Client: The target is an ABC transporter domain-containing protein: MSLLSVRGVVAGYGAATILNGVDIALNQGEIGVIVGPNGAGKSTTLKAIFGLLRVSAGTITFDGQDITNRPTESLSALRMAFVPQEHNVFKTLSVHENLEMGAYVRRDDVSALLDRVYEIFPPLKAKRSQPAGELSGGQRQMVAVGRALMIDPKLILLDEPTAGLSPLFMSEIFDRILAINATGVTVAMVEQNARQALGIAHKGFVLTGGRNRFTDTGAALLADPDVAKSFLGG

The starting minibinder is: DESIDELADKLAKLIKEVKGNEKAREYLSFATHDARALISGAKDADDDEKLRKRYKRLLRLLIKYFEEELEEFEEEEEDDQ

Here is the predicted structure of the unmutated complex.
Amino acid sequence: MSLLSVRGVVAGYGAATILNGVDIALNQGEIGVIVGPNGAGKSTTLKAIFGLLRVSAGTITFDGQDITNRPTESLSALRMAFVPQEHNVFKTLSVHENLEMGAYVRRDDVSALLDRVYEIFPPLKAKRSQPAGELSGGQRQMVAVGRALMIDPKLILLDEPTAGLSPLFMSEIFDRILAINATGVTVAMVEQNARQALGIAHKGFVLTGGRNRFTDTGAALLADPDVAKSFLGG
Amino acid sequence: DESIDELADKLAKLIKEVKGNEKAREYLSFATHDARALISGAKDADDDEKLRKRYKRLLRLLIKYFEEELEEFEEEEEDDQ
Repeated sequence: MSLLSVRGVVAGYGAATILNGVDIALNQGEIGVIVGPNGAGKSTTLKAIFGLLRVSAGTITFDGQDITNRPTESLSALRMAFVPQEHNVFKTLSVHENLEMGAYVRRDDVSALLDRVYEIFPPLKAKRSQPAGELSGGQRQMVAVGRALMIDPKLILLDEPTAGLSPLFMSEIFDRILAINATGVTVAMVEQNARQALGIAHKGFVLTGGRNRFTDTGAALLADPDVAKSFLGG
Repeated sequence: DESIDELADKLAKLIKEVKGNEKAREYLSFATHDARALISGAKDADDDEKLRKRYKRLLRLLIKYFEEELEEFEEEEEDDQ
């Protein structure tokens, strides 16, 4: 049974339909990667899942529950976290305060979660008292992901987590995503850098025009010359 | 010392102000989602002193954050006119 099931989802902005029947399915513990050209519906799919965009047709099921069009704030209590591409940290709050804020829905002691986040992202512990706005872009991205981990998620949604980063920092973020997944967290991620992202993916979803074009393991998609010519080329 | 209800009401007004400013709404969407969830959770924190103290701290941090950010967007809105 899938942890996340997106079936025939149609959604858009006002009169503009962006998703035209998108299908995504992920089992617990998988890394799923959504790739495709600009305007294909990648980030829009994540927003529909997280309740930031109204779904006009189709259904979204998470952990056995229909979450279609549920209020965004209710999804954190179901242990779903979302990291948007930009504007994803409290710039004037310290690193530590950003992480504490991520646990707003929890009513228990979160010190063990904080310790785990600092283990996954050691540079953050060294800078825990520093305002997040003073960090490098790569370190701010670590804060954003770390903050999302503070709800002990079953599923983390990542919208282009490596956008704007150098190849070295991009590789570092992908390594942290692998480390997070290794603890049992399911990951659904949108990436522009399709080759590297598919390299860590259990499942890949290639979208165009708000529709599925190819769905396979990350490895199979990387090996497929039709996919490489159409969506992975430089 | 402000109560949780007073802090929650103050934060709710700031969120409404963010929604009324197009640039601020986009920029601060992640924070407004956390803030609404925090307000909801804080209303249930009545009998646990440790939890109540944590929620007051988080509410105060978000109020300060939104106040500082909204000043910036109000100035940008005037310049755009």

Consultant: All structures and binding outcomes here are computed predictions, not measurements.

Client: What does Y55V/Y65V do? Binder Tyr55 hydrogen-bonds to the target's Tyr104 backbone, and binder Tyr65 rests against target Phe90.

Consultant: The variant is predicted to bind more weakly, so the starting design remains the template. Val65 touches target Phe90 and Leu93, but Val55 loses contact. Valine may be too short at either position.

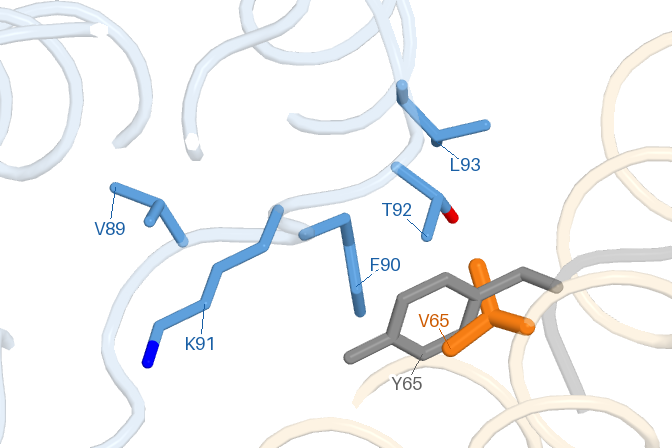
Y65V is shown near target Phe90 and Leu93, with the old side chain gray, the new one orange and target residues blue. Throughout, dashed lines are the polar contacts of just the one model drawn; the text counts only contacts that most of the models share.

Client: And R54A/Y65S? Binder Arg54 hydrogen-bonds to the target backbone at Arg106 and Asp108.

Consultant: It comes out behind in the prediction. Ala54 loses those bonds, and Ser65 trades target Phe90 for Leu93. Either loss could be responsible.

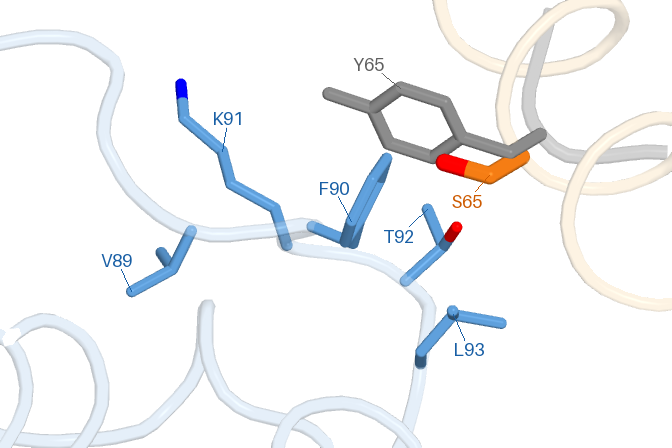
Y65S is shown near target Phe90 and Leu93.

Client: What about Y27F/D34Y? Binder Tyr27 touches target His87, while Asp34 meets target Phe90 and Tyr104 and forms a salt bridge with Arg147.

Consultant: This variant is predicted to bind more tightly and becomes the template. Phe27 keeps the His87 contact. Tyr34 lies against target Phe90, Met101 and Tyr104 and hydrogen-bonds to Arg147. Its ring probably suits this hydrophobic patch while its hydroxyl preserves a polar link, though neither substitution is tested alone.

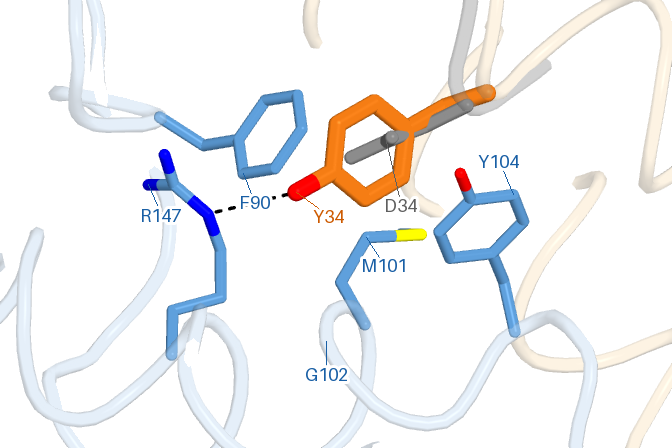
D34Y is shown among target Phe90, Met101, Tyr104 and Arg147.

Client: How does D44E/R57Q fare? The binder's Asp44 backbone bonds to target Arg107, and its Arg57 pairs with target Glu100.

Consultant: Predicted binding is weaker. Glu44 has no lasting contact and Gln57 only grazes Glu100, so the cost may lie in either polar link.

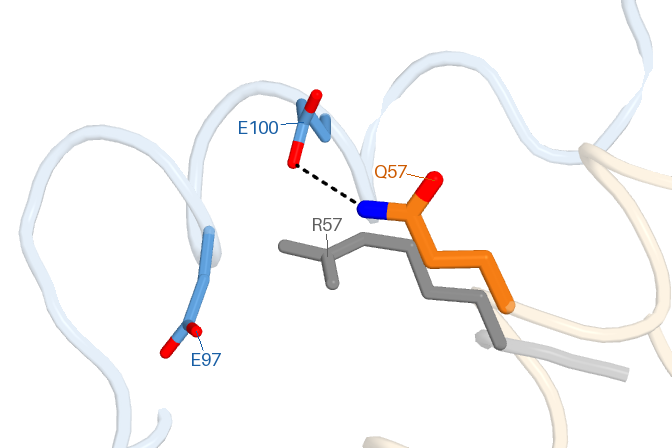
R57Q is shown beside target Glu97 and Glu100.

Client: And H33E/A37I? Binder His33 touches target Phe50, Thr72 and Tyr104; Ala37 touches target Glu73 and Tyr104.

Consultant: The prediction puts it behind. Ile37 keeps alanine's partners, but Glu33 loses histidine's and sits near target Glu73, where the like charges probably repel.

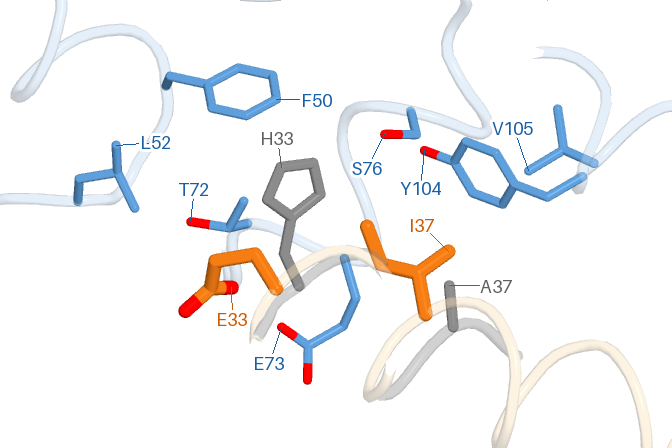
H33E/A37I is shown near target Thr72, Glu73 and Tyr104.

Client: What happens with L61I/E72R? Binder Leu61 nestles against target Leu93, Glu97 and Met101, and Glu72 brushes target Lys91.

Consultant: It is predicted to bind far more weakly. Ile61 loses Glu97, Arg72 finds no steady partner, and binder Leu38 and Leu58 also shed contacts. Isoleucine's branching near the backbone may disturb the fit.

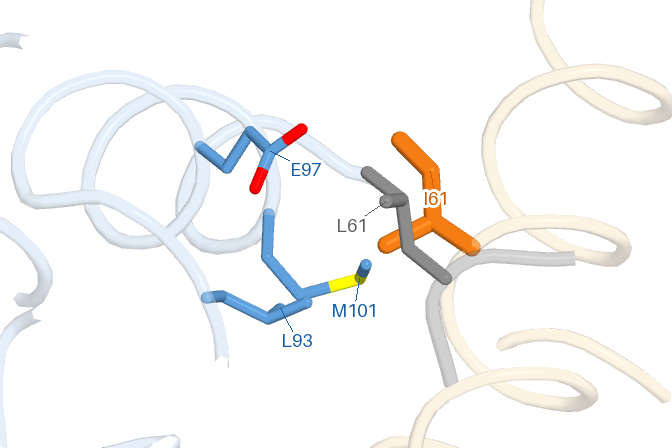
L61I is shown against target Leu93, Glu97 and Met101.

Client: What of F30D/H33F? Binder Phe30 spans target His87 through Phe90, and His33 hydrogen-bonds to target Tyr104.

Consultant: Predicted binding is about unchanged, so the template stays. Asp30 touches target Pro84 and forms a salt bridge with Arg147, while Phe33 keeps histidine's neighbours without the hydrogen bond. Gains and losses may cancel.

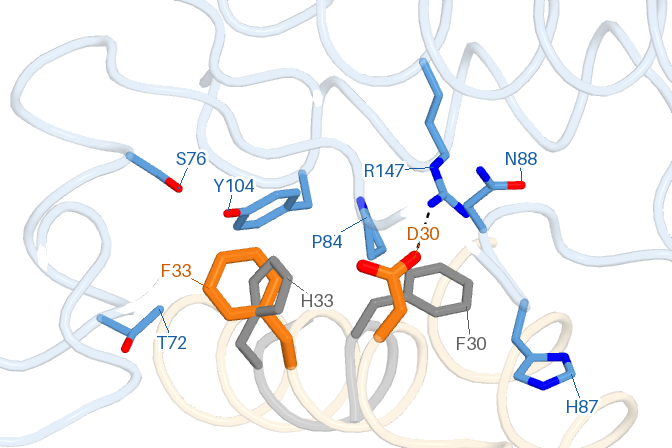
F30D/H33F is shown near target Thr72, Pro84, Tyr104 and Arg147.

Client: And L38G/R54D? Binder Leu38 leans on target Tyr104, and Arg54 holds the target's Arg106 and Asp108 backbone.

Consultant: That one falls far behind in the prediction. Gly38 hardly reaches Tyr104, and Asp54 lets go of the loop. Aspartate's side chain cannot donate those hydrogen bonds, and glycine may also loosen the helix.

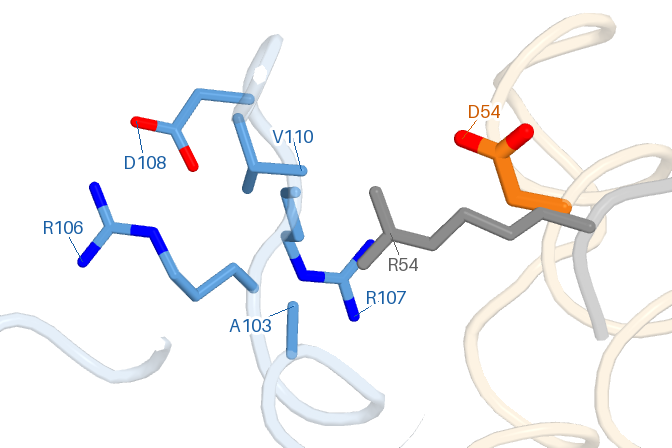
R54D is shown beside target Arg106, Arg107 and Asp108.

Client: How about F30S/E72D, replacing the binder's ring on target His87 through Phe90 and its glancing contact with target Lys91?

Consultant: It is expected to bind more weakly. Neither new residue holds a contact. Serine, unlike aspartate, apparently offers nothing in exchange for the ring.

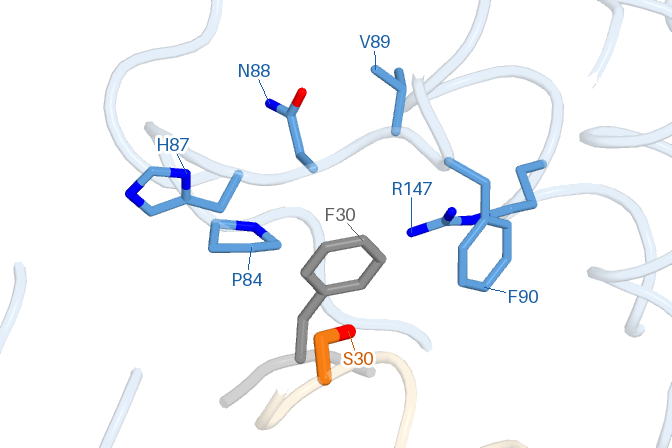
F30S is shown near target His87, Asn88, Val89 and Phe90.

Client: What does H33I/A37G do? Both binder residues touch target Tyr104, with His33 also on target Phe50 and Thr72, and Ala37 on target Glu73.

Consultant: It comes out ahead in the prediction and is the new template. Ile33 keeps only Thr72, and Gly37 scarcely meets the target. Binder Leu62 regains target Met101, but Phe30 loses contacts, so the interface doesn't readily explain the gain.

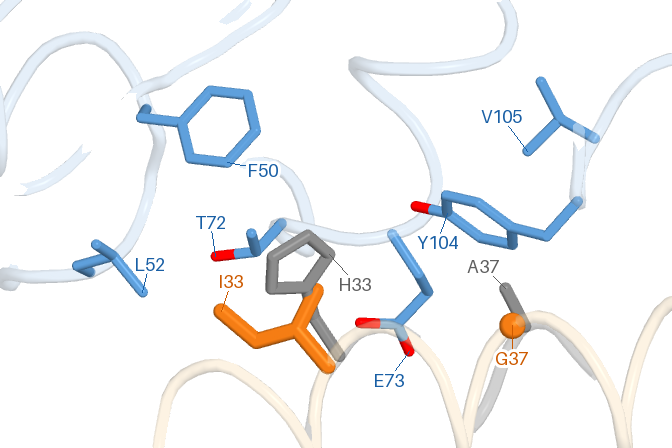
H33I/A37G is shown near target Thr72, Glu73 and Tyr104.

Client: And A45G/R54H/L61I? Binder Ala45, in a loop, skims target Arg107; Arg54 bonds to the target backbone nearby; Leu61 touches target Leu93, Glu97 and Met101.

Consultant: Predicted binding is far weaker. Gly45 loses contact, His54 only grazes target Ala103, and Ile61 again misses Glu97. Both variants containing L61I fall sharply, which casts suspicion on it without isolating it.

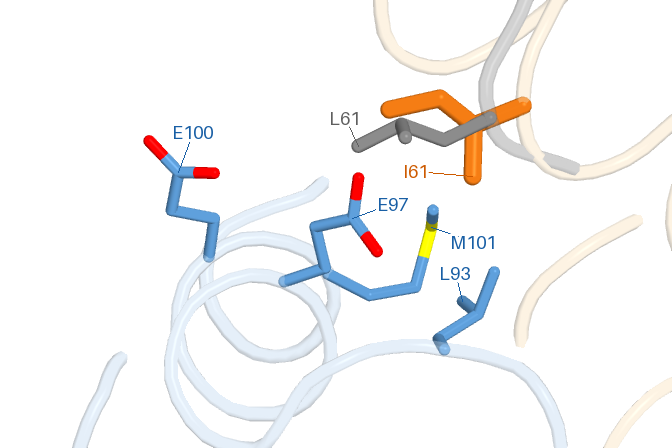
L61I is shown among target Leu93, Glu97, Glu100 and Met101.

Client: What about F27E/F30L/R54K? Binder Phe27 touches target His87, Phe30 now sits on target Pro84, and Arg54 bonds to target Arg106 and Asp108.

Consultant: The variant is predicted to bind more tightly and takes over as the template. Glu27 keeps His87, Leu30 touches target Pro84 and Asn88, and Lys54 hydrogen-bonds to the target backbone at Ala103 and Arg106. Lysine plausibly preserves the long donor this loop favors, though the credit can't be divided.

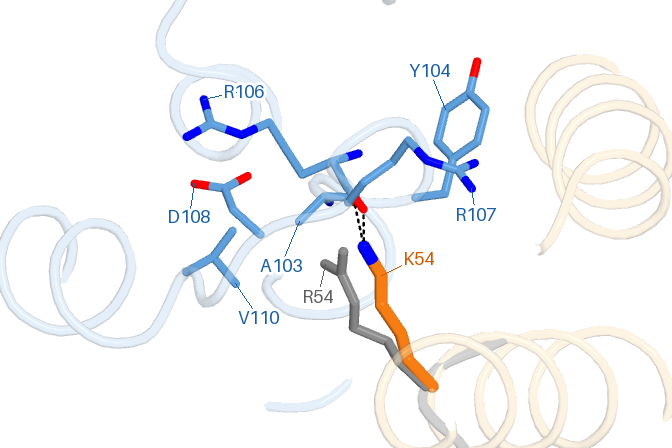
R54K is shown beside target Ala103, Arg106 and Asp108.

Client: And L11V/K64R? Neither binder residue has a steady target contact.

Consultant: The prediction is about level, and the template stands. Arg64 gains a salt bridge to target Glu97, while binder Tyr55 loses its bond to the target backbone, perhaps an even trade.

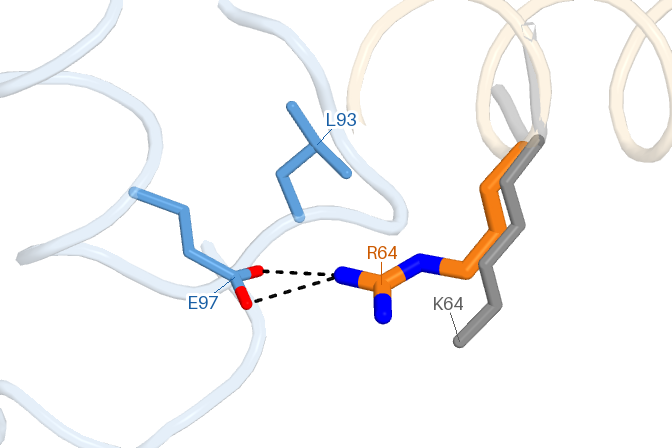
K64R is shown near target Leu93 and Glu97.

Client: How does D46A/R57Y do? Binder Asp46 brushes target Arg107, and Arg57 pairs with target Glu100.

Consultant: Predicted binding hardly moves, so it isn't kept. Ala46 loses contact, while Tyr57 lies against Glu100 and hydrogen-bonds to it, suggesting that a charge is optional here.

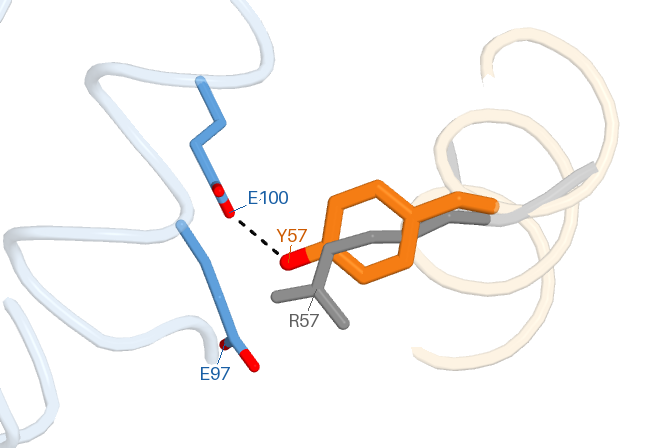
R57Y is shown beside target Glu97 and Glu100.

Client: What of E27V/R57S, at the binder's contacts with target His87 and Glu100?

Consultant: It roughly ties in the prediction, leaving the template in place. Val27 still touches His87, but Ser57 has no steady partner. The salt bridge thus looks dispensable, hinting that D44E drives the D44E/R57Q loss, although the template differs.

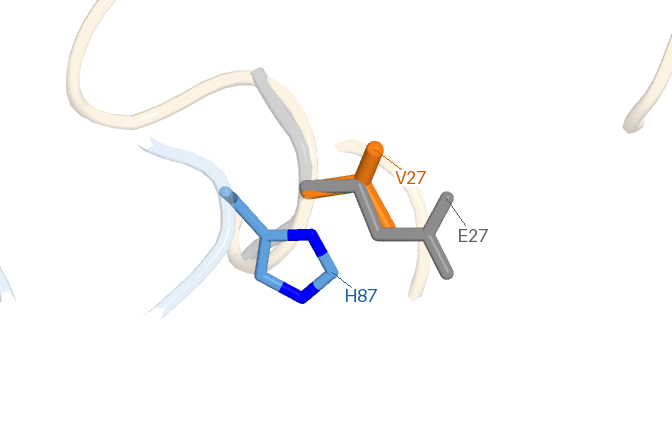
E27V is shown beside target His87.

Client: And Y34P/L58F? Binder Tyr34 contacts target Phe90, Met101, Tyr104 and Arg147; Leu58 contacts target Glu100, Met101 and Tyr104.

Consultant: This variant is predicted to bind more weakly. Phe58 keeps leucine's partners, but Pro34 retains only Tyr104. The missing ring and hydrogen bond are the likelier cause, and proline may also distort the helix.

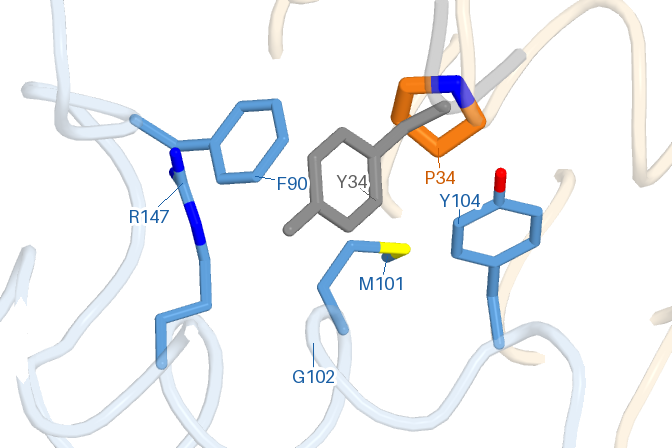
Y34P is shown among target Phe90, Met101, Tyr104 and Arg147.

Client: What happens with L30V/Y65F? Binder Leu30 touches target Pro84 and Asn88, and Tyr65 touches target Phe90 and Leu93.

Consultant: Expected binding is similar, so the template holds. Val30 exchanges Asn88 for Phe90, and Phe65 keeps tyrosine's partners, suggesting that the ring matters more than the hydroxyl.

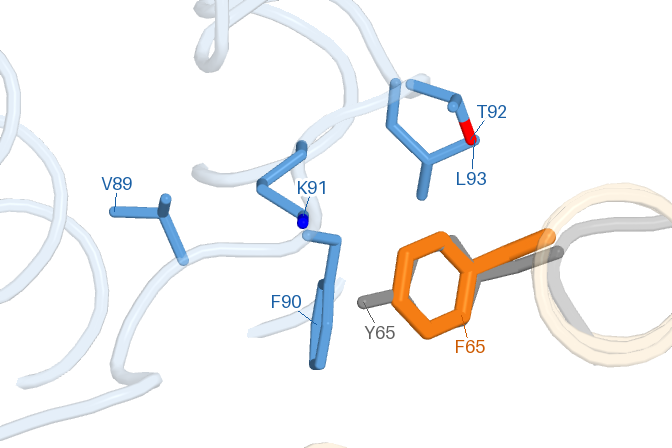
Y65F is shown near target Phe90 and Leu93.

Client: And I33R/L51D/K54L? Binder Ile33 touches target Thr72, Leu51 touches target Arg107, and Lys54 bonds to target Ala103 and Arg106.

Consultant: It comes out behind in the prediction. Arg33 adds target Phe50, and Asp51 forms a salt bridge with Arg107. Leu54 touches target Val110 but loses the backbone bonds, which may outweigh those gains.

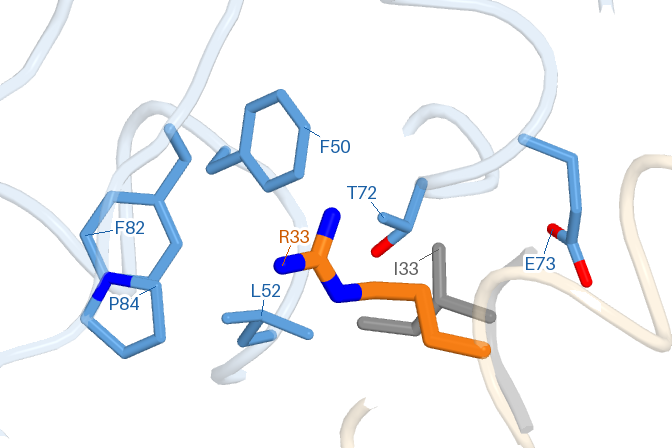
I33R is shown near target Phe50 and Thr72.

Client: Which design is best overall?

Consultant: The template carrying Y27E/F30L/H33I/D34Y/A37G/R54K is predicted to bind far more tightly than the start, with a confidently modelled interface: DESIDELADKLAKLIKEVKGNEKAREELSLATIYARGLISGAKDADDDEKLRKKYKRLLRLLIKYFEEELEEFEEEEEDDQ

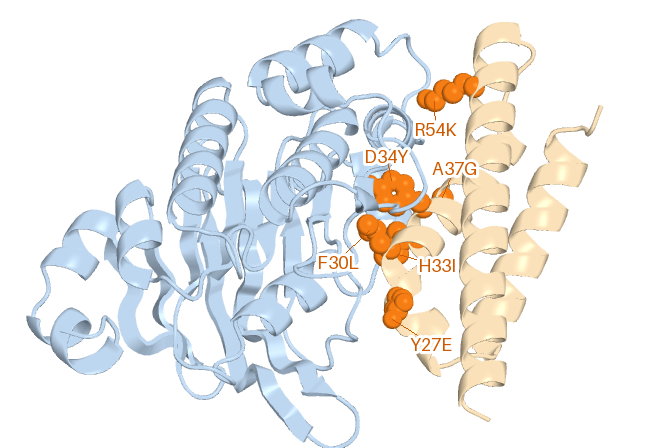
The whole final complex is shown with the target pale blue, the binder pale orange and side chains that differ from the start as orange spheres.

Client: What does this target want from a binder?

Consultant: The predictions favor a hydrophobic face on the binder's second and third helices, covering target Phe90, Leu93, Met101 and Tyr104. That means tyrosine at binder position 34, also bonding to target Arg147, leucines at 38, 58 and 61, and an aromatic ring at 65. For the target's Ala103 to Asp108 stretch, they favor lysine or arginine at binder position 54, and probably keeping Asp44. Binder positions 27 and 57 are permissive, 30 accepts several side chains that maintain contact, and isoleucine at 33 does well alongside glycine at 37.

They argue against proline at 34, glycine at 38, isoleucine at 61, serine at 30, small residues at 65, an acid at 33 near target Glu73, and losing the long donor at 54. Because every variant combines substitutions, each of these preferences remains an inference.